# Reviewing a minibinder against a HicA-like toxin

A methionine projects from a strand of the HicA-like toxin, offering a greasy foothold beside a helix that carries positively charged arginines. This site was the target of an 81-residue helical minibinder.

Target sequence: MSKKHPNKEVRDALRYAEEKGWIVEEATGHPFCTIKCGIAEHGRTHAMSVNSTPKDPETHAKQIRRMVDRCNPKSTKD

Starting binder: SRNRRLWELLMYIGSRISMGEYKYLRRYRRAIRRARRRASSRARRYFRRAIRALERFIRDRSEDNYDRLMNALMDVMDALQ

Predicted complex (target, then binder):
């Protein structure tokens, strides 16, 4: 990712997402970027937009981490 | 399993809302209401909170209401694990 989010907690959450195999795509519009799950079986549905100037950056960073954690499913399929 | 299917629904809805897909919010509300009826007693209060947060977001798409909605959806997903 070529640009750096202005908030440290969001930057750290994006690094965490990349460590977990999520793909960070730069946006050209309102969101700073989009993150997408890299797992083919999860496909098209596990994604999140990342705000450039969130009103509550700590909350936004936690949401990123929670989305990534909920996506990482090494549980049995049932 | 039922919890896995309910979790997948909430993950899907949360992802779409985060991506700005707002034209189906009332459909998402209906799906979450239906899912609540299938949920354990432990999870039902979280479903109610998420439904209320979604109703607020339908009326007012503020960032505060967005944050409350995203947190409430993720709280449901936590309760389903």
């Amino acid at each position: 990712m070529s640009k750096k989010h202005p908030n440290k907690e969001v930057r750290d959450a994006l690094r965490y997402a990349e460590e977990k195999g999520w793909i960070v795509e730069e946006a050209t519009g309102h969101p700073f970027c989009t993150i997408k799950c890299g797992i083919a079986e999860h496909g098209r549905t596990h994604a999140m937009s990342v705000n450039s100037t969130p009103k509550d950056p700590e909350t936004h960073a936690k949401q990123i981490r929670r989305m990534v954690d909920r996506c990482n499913p090494k549980s049995t399929k049932d | 399993s039922r919890n896995r299917r309910l979790w997948e629904l909430l993950m899907y809805i949360g992802s779409r809302i985060s991506m700005g897909e707002y034209k189906y919010l009332r459909r998402y509300r209906r799906a979450i209401r239906r899912a609540r009826r299938r949920a354990s007693s432990r999870a039902r209060r979280y479903f109610r909170r998420a439904i209320r947060a979604l109703e607020r977001f339908i009326r007012d798409r503020s960032e505060d209401n967005y944050d409350r909605l995203m947190n409430a959806l993720m709280d449901v997903m936590d309760a389903l694990q």

The binder initially set helix 1 against the target's strand around Met48, and helix 4 against the target's Gln63, Arg66 and Arg70. All structures and outcomes were computed, not measured. Each mutant was made from the incumbent, the best design so far. Mutated residues always belong to the binder.

## 1. S1A+S18L

Ser1 had no stable contact, while Ser18 rested on target Met48 and hydrogen-bonded through its backbone to target Ser49. In terms of predicted binding, the pair made the binder far inferior to the incumbent. No reliable pose emerged. Leucine may have crowded the strand, though its effect was not isolated.

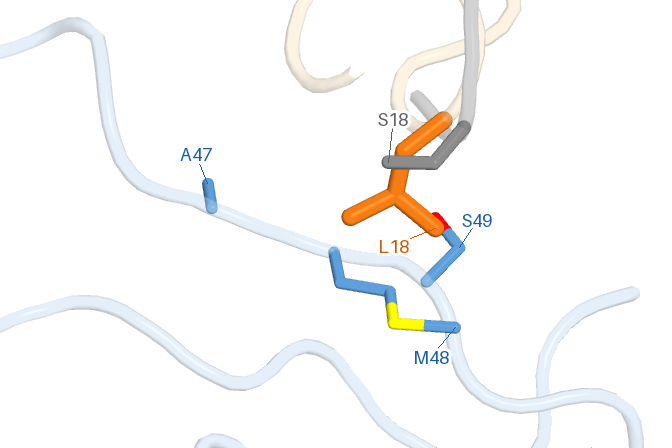
S18L, with the old side chain gray, the new one orange, and target Ala47, Met48 and Ser49 blue. Throughout, dashed lines are the polar contacts of just the one model drawn; some don't hold up in repeat predictions, and the text doesn't count them.

## 2. S15T+D67E

Ser15 hydrogen-bonded to the target backbone at Thr45 and Ala47; Asp67 touched target Thr59 and bonded to target Gln63. Put simply, the mutant was predicted to stick far less tightly. It could not be placed with confidence. Both mutations were conservative, suggesting that at least one position depended on exact shape.

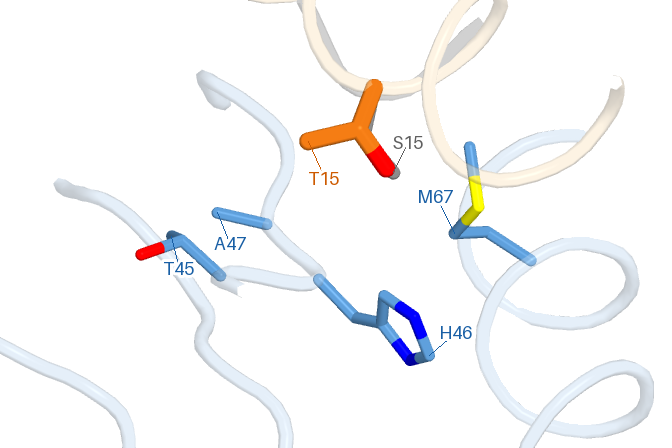
S15T beside target Thr45, His46, Ala47 and Met67.

## 3. Y66N+D67N+D75Q

Tyr66 grazed target Gln63, Asp67 engaged target Thr59 and Gln63, and Asp75 formed a salt bridge with target Arg66. Compared with the incumbent, the mutant showed a loss of predicted affinity. Asn66 made no lasting contact, Asn67 kept most of its predecessor's, and Gln75 only brushed the arginine. Losing the salt bridge was a plausible cause.

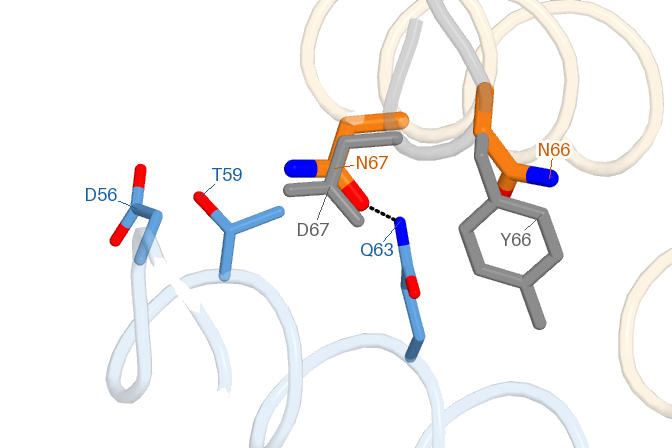
D67N and Y66N near target Asp56, Thr59 and Gln63.

## 4. Y12L+S15F

Tyr12 lay against target Thr45, and Ser15 bonded to the target backbone. Carrying these mutations, the binder formed a weaker modelled interaction than the incumbent. The pose changed: Leu12 still met target Thr45, but Phe15 lay against target Met48, Ser49, His60, Gln63 and Ile64. That packing apparently did not repay the lost hydrogen bonds.

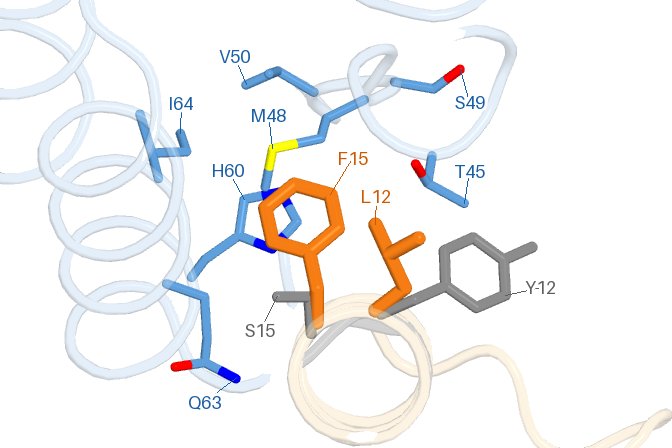
S15F and Y12L with target Thr45, Met48, Ser49, His60, Gln63 and Ile64.

## 5. E8N+A43L

Neither Glu8 in helix 1 nor Ala43 in helix 3 consistently touched the target. When the binder took on both mutations, the predicted result was improved binding, and this mutant became the incumbent. Neither new residue engaged the target, and binder Arg16 now sat near the like-charged target Arg44. The contacts did not explain the gain.

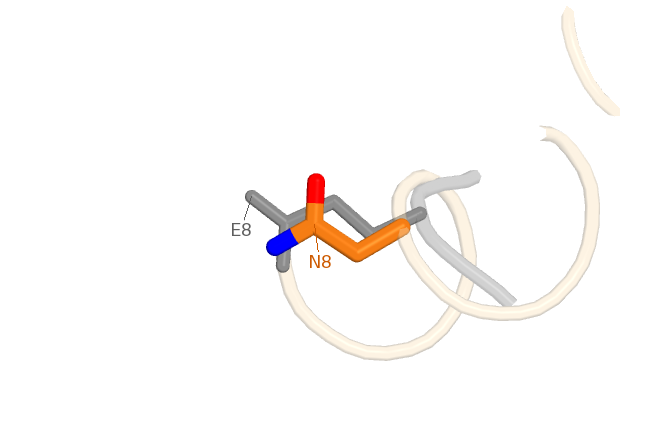
E8N, with no target residue near enough to be drawn.

## 6. N3D+S18A+M74D

Asn3 had no regular partner, Ser18 touched target Met48, and Met74 lay across target Gln63, Arg66, Met67 and Arg70. As a result of the mutations, computed affinity fell sharply. In a different pose, Ala18 made backbone hydrogen bonds with target Lys55 and Asp56, Asp74 paired with target Arg66, and Asp3 stayed free. Displacement from the strand may have outweighed the new salt bridge.

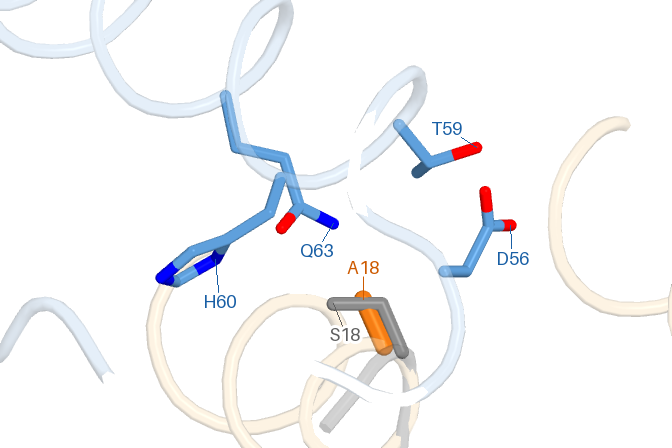
S18A with target Asp56, Thr59, His60 and Gln63.

## 7. S15H+E63W+Q81W

Ser15 bonded to the target backbone at Arg44 and Ala47. Glu63 engaged target Pro54 and Lys55, and Gln81 target Pro73 and Lys74. For binding the target, this mutant was predicted to be much inferior to the incumbent. No dependable complex was found, perhaps because bulky rings could not reproduce the hydrogen bonds to the target backbone.

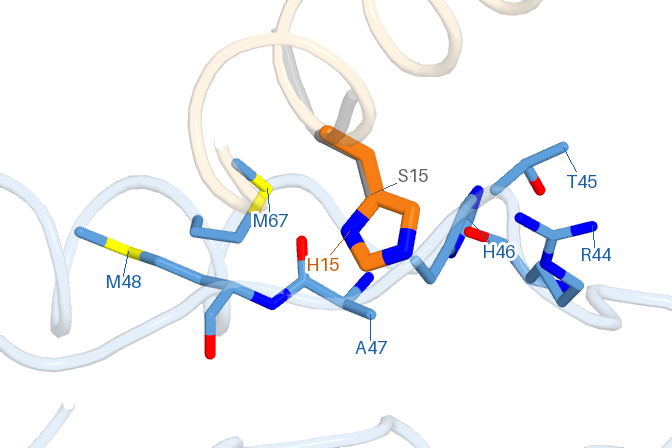
S15H beside target Arg44 through Met48, and Met67.

## 8. R4V+S18Q+E63T

Arg4 touched target Pro73, Ser18 target Met48, and Glu63 the target loop at Pro54 and Lys55. In short, these mutations were expected to loosen the binder's grip greatly. The pose was uncertain. Glutamine may have been too long for its place, or threonine too short to reach the loop.

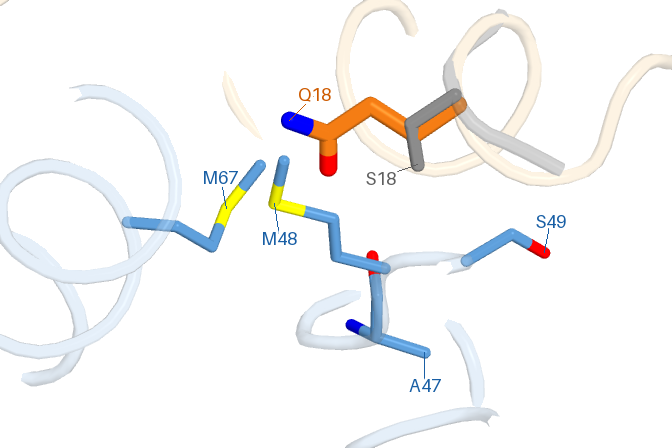
S18Q near target Ala47, Met48, Ser49 and Met67.

## 9. L6F+G14F+M77I

Leu6 made no persistent contact, Gly14 scarcely reached target Met67, and Met77 skimmed target Arg70. Relative to the incumbent, the mutant showed a gain in predicted affinity and replaced it.

Phe14 nestled against target Met48 and Met67, Ile77 settled on target Arg70, and Phe6 stayed off the interface. Elsewhere, binder Trp7 gained target His46 but lost target Pro73 and a hydrogen bond. Flexible methionines pack well around aromatic rings, so filling the space beside glycine probably helped, although no mutation was tested alone.

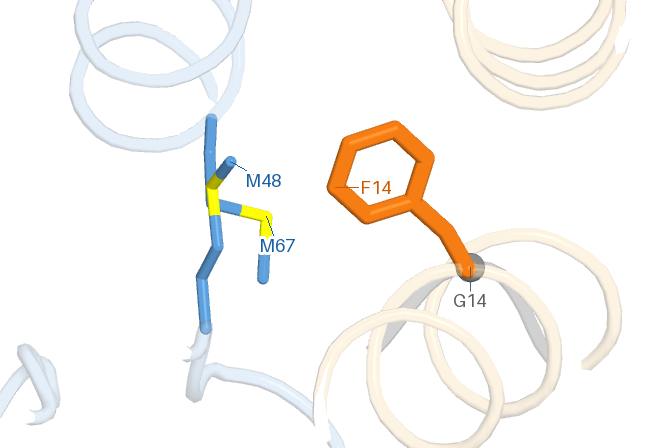
G14F with target Met48 and Met67.

## 10. F14M+D78A

Phe14 covered the two target methionines, and Asp78 formed salt bridges with target Arg66 and Arg70. With both replaced, the modelled interaction was far weaker than the incumbent's. No trustworthy pose remained. Alanine cannot pair with arginine and methionine lacks a rigid ring, so either change could have been responsible.

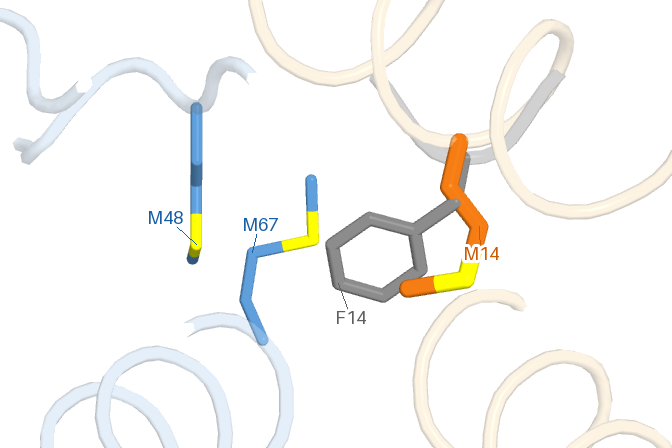
F14M with target Met48 and Met67.

## 11. Y12E+S18T+M70F

Tyr12 lightly touched target Arg44 and Thr45, Ser18 engaged target Met48 and Ser49, and Met70 grazed target Gln63. Adopting these mutations brought a large predicted loss of binding.

Thr18 bonded to the target backbone at Ala47 and Ser49, Phe70 met target Met48 and Gln63, and Glu12 lost contact. Meanwhile binder Trp7 and Met11 left target Arg70, and Met11 also left target Met67. The new contacts seemingly came at the expense of more useful ones.

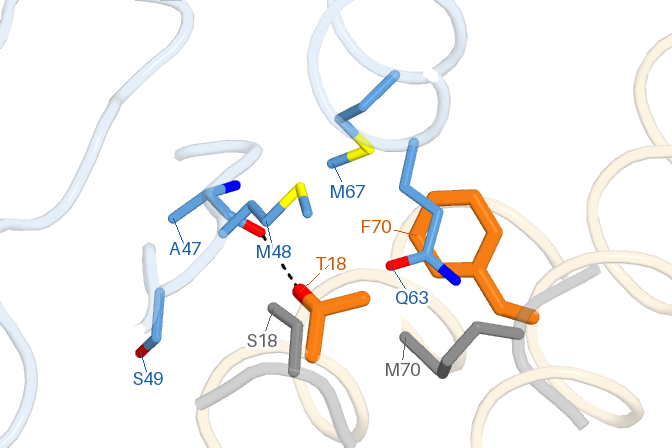
S18T and M70F with target Ala47, Met48, Ser49, Gln63 and Met67.

## 12. W7Q+S18I+E21Y

Trp7 leaned on target His46 and Arg70, Ser18 held the target strand, and Glu21 formed a salt bridge with target Arg44. Following these mutations, predicted affinity dropped steeply. The binder had no convincing placement. Losing a ring, a hydroxyl and a charge together left several possible causes.

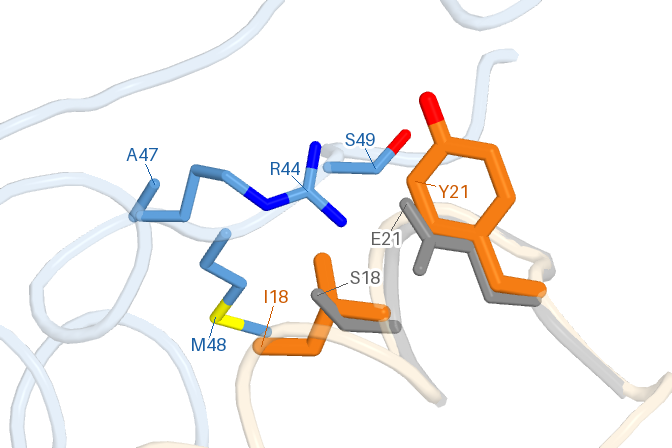
S18I and E21Y near target Arg44, Ala47, Met48 and Ser49.

## 13. M11L+F14Y+E63K

Met11 contacted target His46, Met67 and Arg70, Phe14 the target methionines, and Glu63 target Pro54 and Lys55. In computed binding, the mutant was greatly inferior to the incumbent. Its pose was unresolved. Lys63 may have repelled target Lys55, while a branched leucine or a tyrosine hydroxyl may have suited the methionine patch poorly.

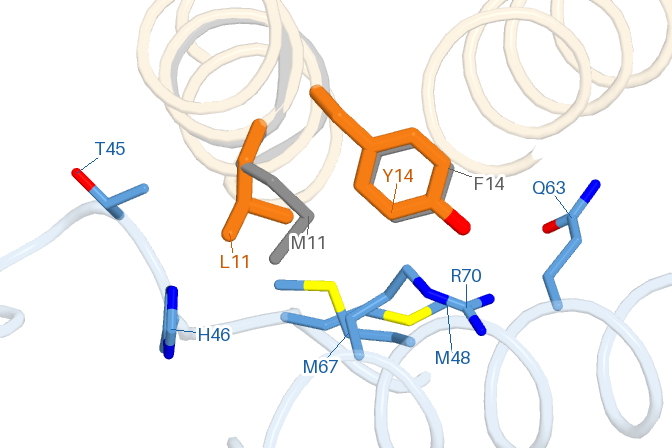
M11L and F14Y with target His46, Met48, Met67 and Arg70.

## 14. E21P+Y66K+M74V

Glu21 paired with target Arg44, Tyr66 brushed target Gln63, and Met74 rested on target Arg66, Met67 and Arg70. Simply put, the mutant was predicted to hold the target far less tightly. None of the new residues kept a stable contact, and binder Arg16 lost its bond to the backbone of target Arg44. Giving up a salt bridge and packing with nothing in return was the likely reason.

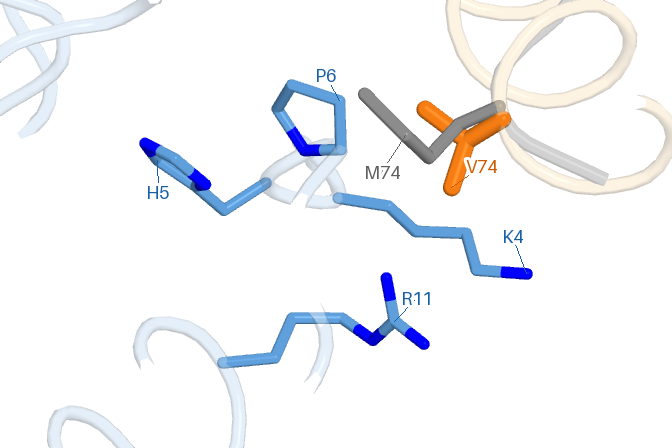
M74V with target Lys4, His5, Pro6 and Arg11.

## 15. Y24N+M74D+V76L

Tyr24 and Val76 lay off the interface, while Met74 rested on target Arg66, Met67 and Arg70. Against the incumbent, the mutant showed a gain in computed affinity and was carried forward.

Asp74 formed salt bridges with both arginines, while Asn24 and Leu76 stayed free and binder Glu63 lost part of its hold on the target loop. Charge pairing was the likeliest benefit. M74D had also appeared in mutant 6, where it reached only one arginine, so its value probably depended on the pose and the surrounding mutations.

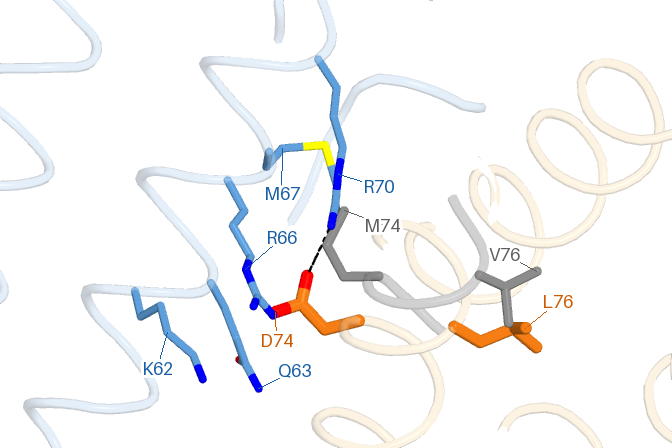
M74D and V76L with target Lys62, Gln63, Arg66, Met67 and Arg70.

## 16. Y12D+F14S+D74M

Tyr12 skimmed target Arg44 and Thr45, Phe14 covered the target methionines, and Asp74 bridged target Arg66 and Arg70. Bearing these mutations, the binder formed a much weaker predicted interaction than the incumbent. Asp12 touched target Thr45, Ser14 hardly reached target Met67, and Met74 restored packing without the salt bridges. The result was consistent with roles for both the ring and the charge, but did not separate them.

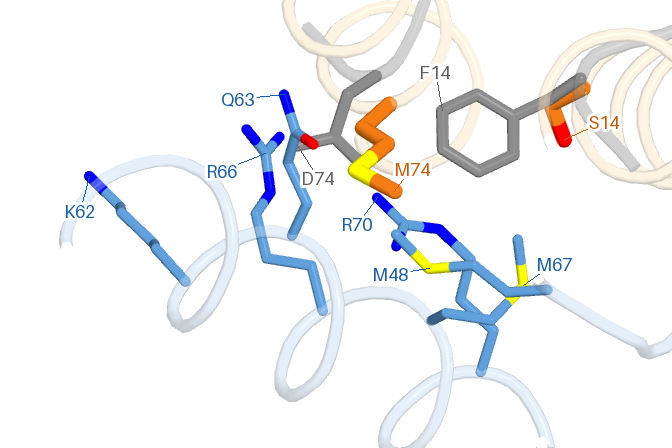
D74M and F14S with target Met48, Gln63, Arg66, Met67 and Arg70.

## The final design and what this target wants

Mutant 15 was the best overall, carrying L6F+E8N+G14F+Y24N+A43L+M74D+V76L+M77I. Its interface was modelled with confidence, and its predicted binding was far better than the starting design's.

Final binder: SRNRRFWNLLMYIFSRISMGEYKNLRRYRRAIRRARRRASSRLRRYFRRAIRALERFIRDRSEDNYDRLMNALDDLIDALQ

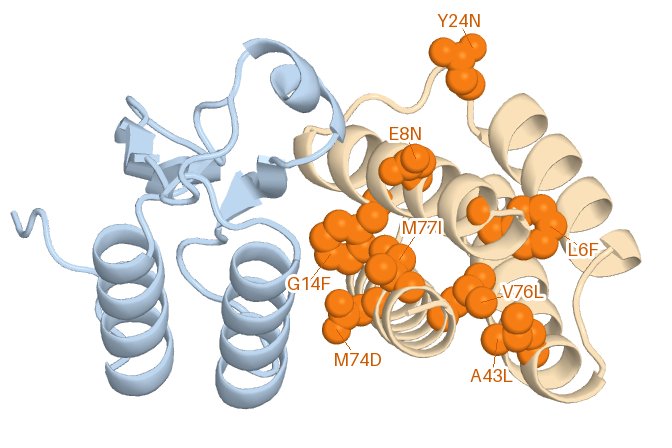
The final complex, with the target pale blue, the binder pale orange, and side chains that differ from the start as orange spheres.

Because mutations always came in groups, the preferences at single positions are inferences. On binder helix 1, the predictions favored hydrophobic side chains: Phe14 against target Met48 and Met67, supported by Met11 and Trp7 toward target Arg70. Beside the target strand they favored small hydrogen-bonding residues, Ser15 and Ser18, with binder Met19 packing alongside and binder Glu21 pairing with target Arg44.

On binder helix 4, they favored the acidic cluster of Asp74, Asp75 and Asp78 facing target Arg66 and Arg70, with Ile77 against the latter. Binder Asn71 supplied a hydrogen bond to target Gln63, and binder Glu63 and Asp64 complemented target Lys55.

The predictions argued against removing those acids, exchanging Phe14, or adding bulk that displaced existing packing. They also argued against changing binder Ser15 or Ser18: every mutant that did so lost predicted affinity, even when the replacement was threonine.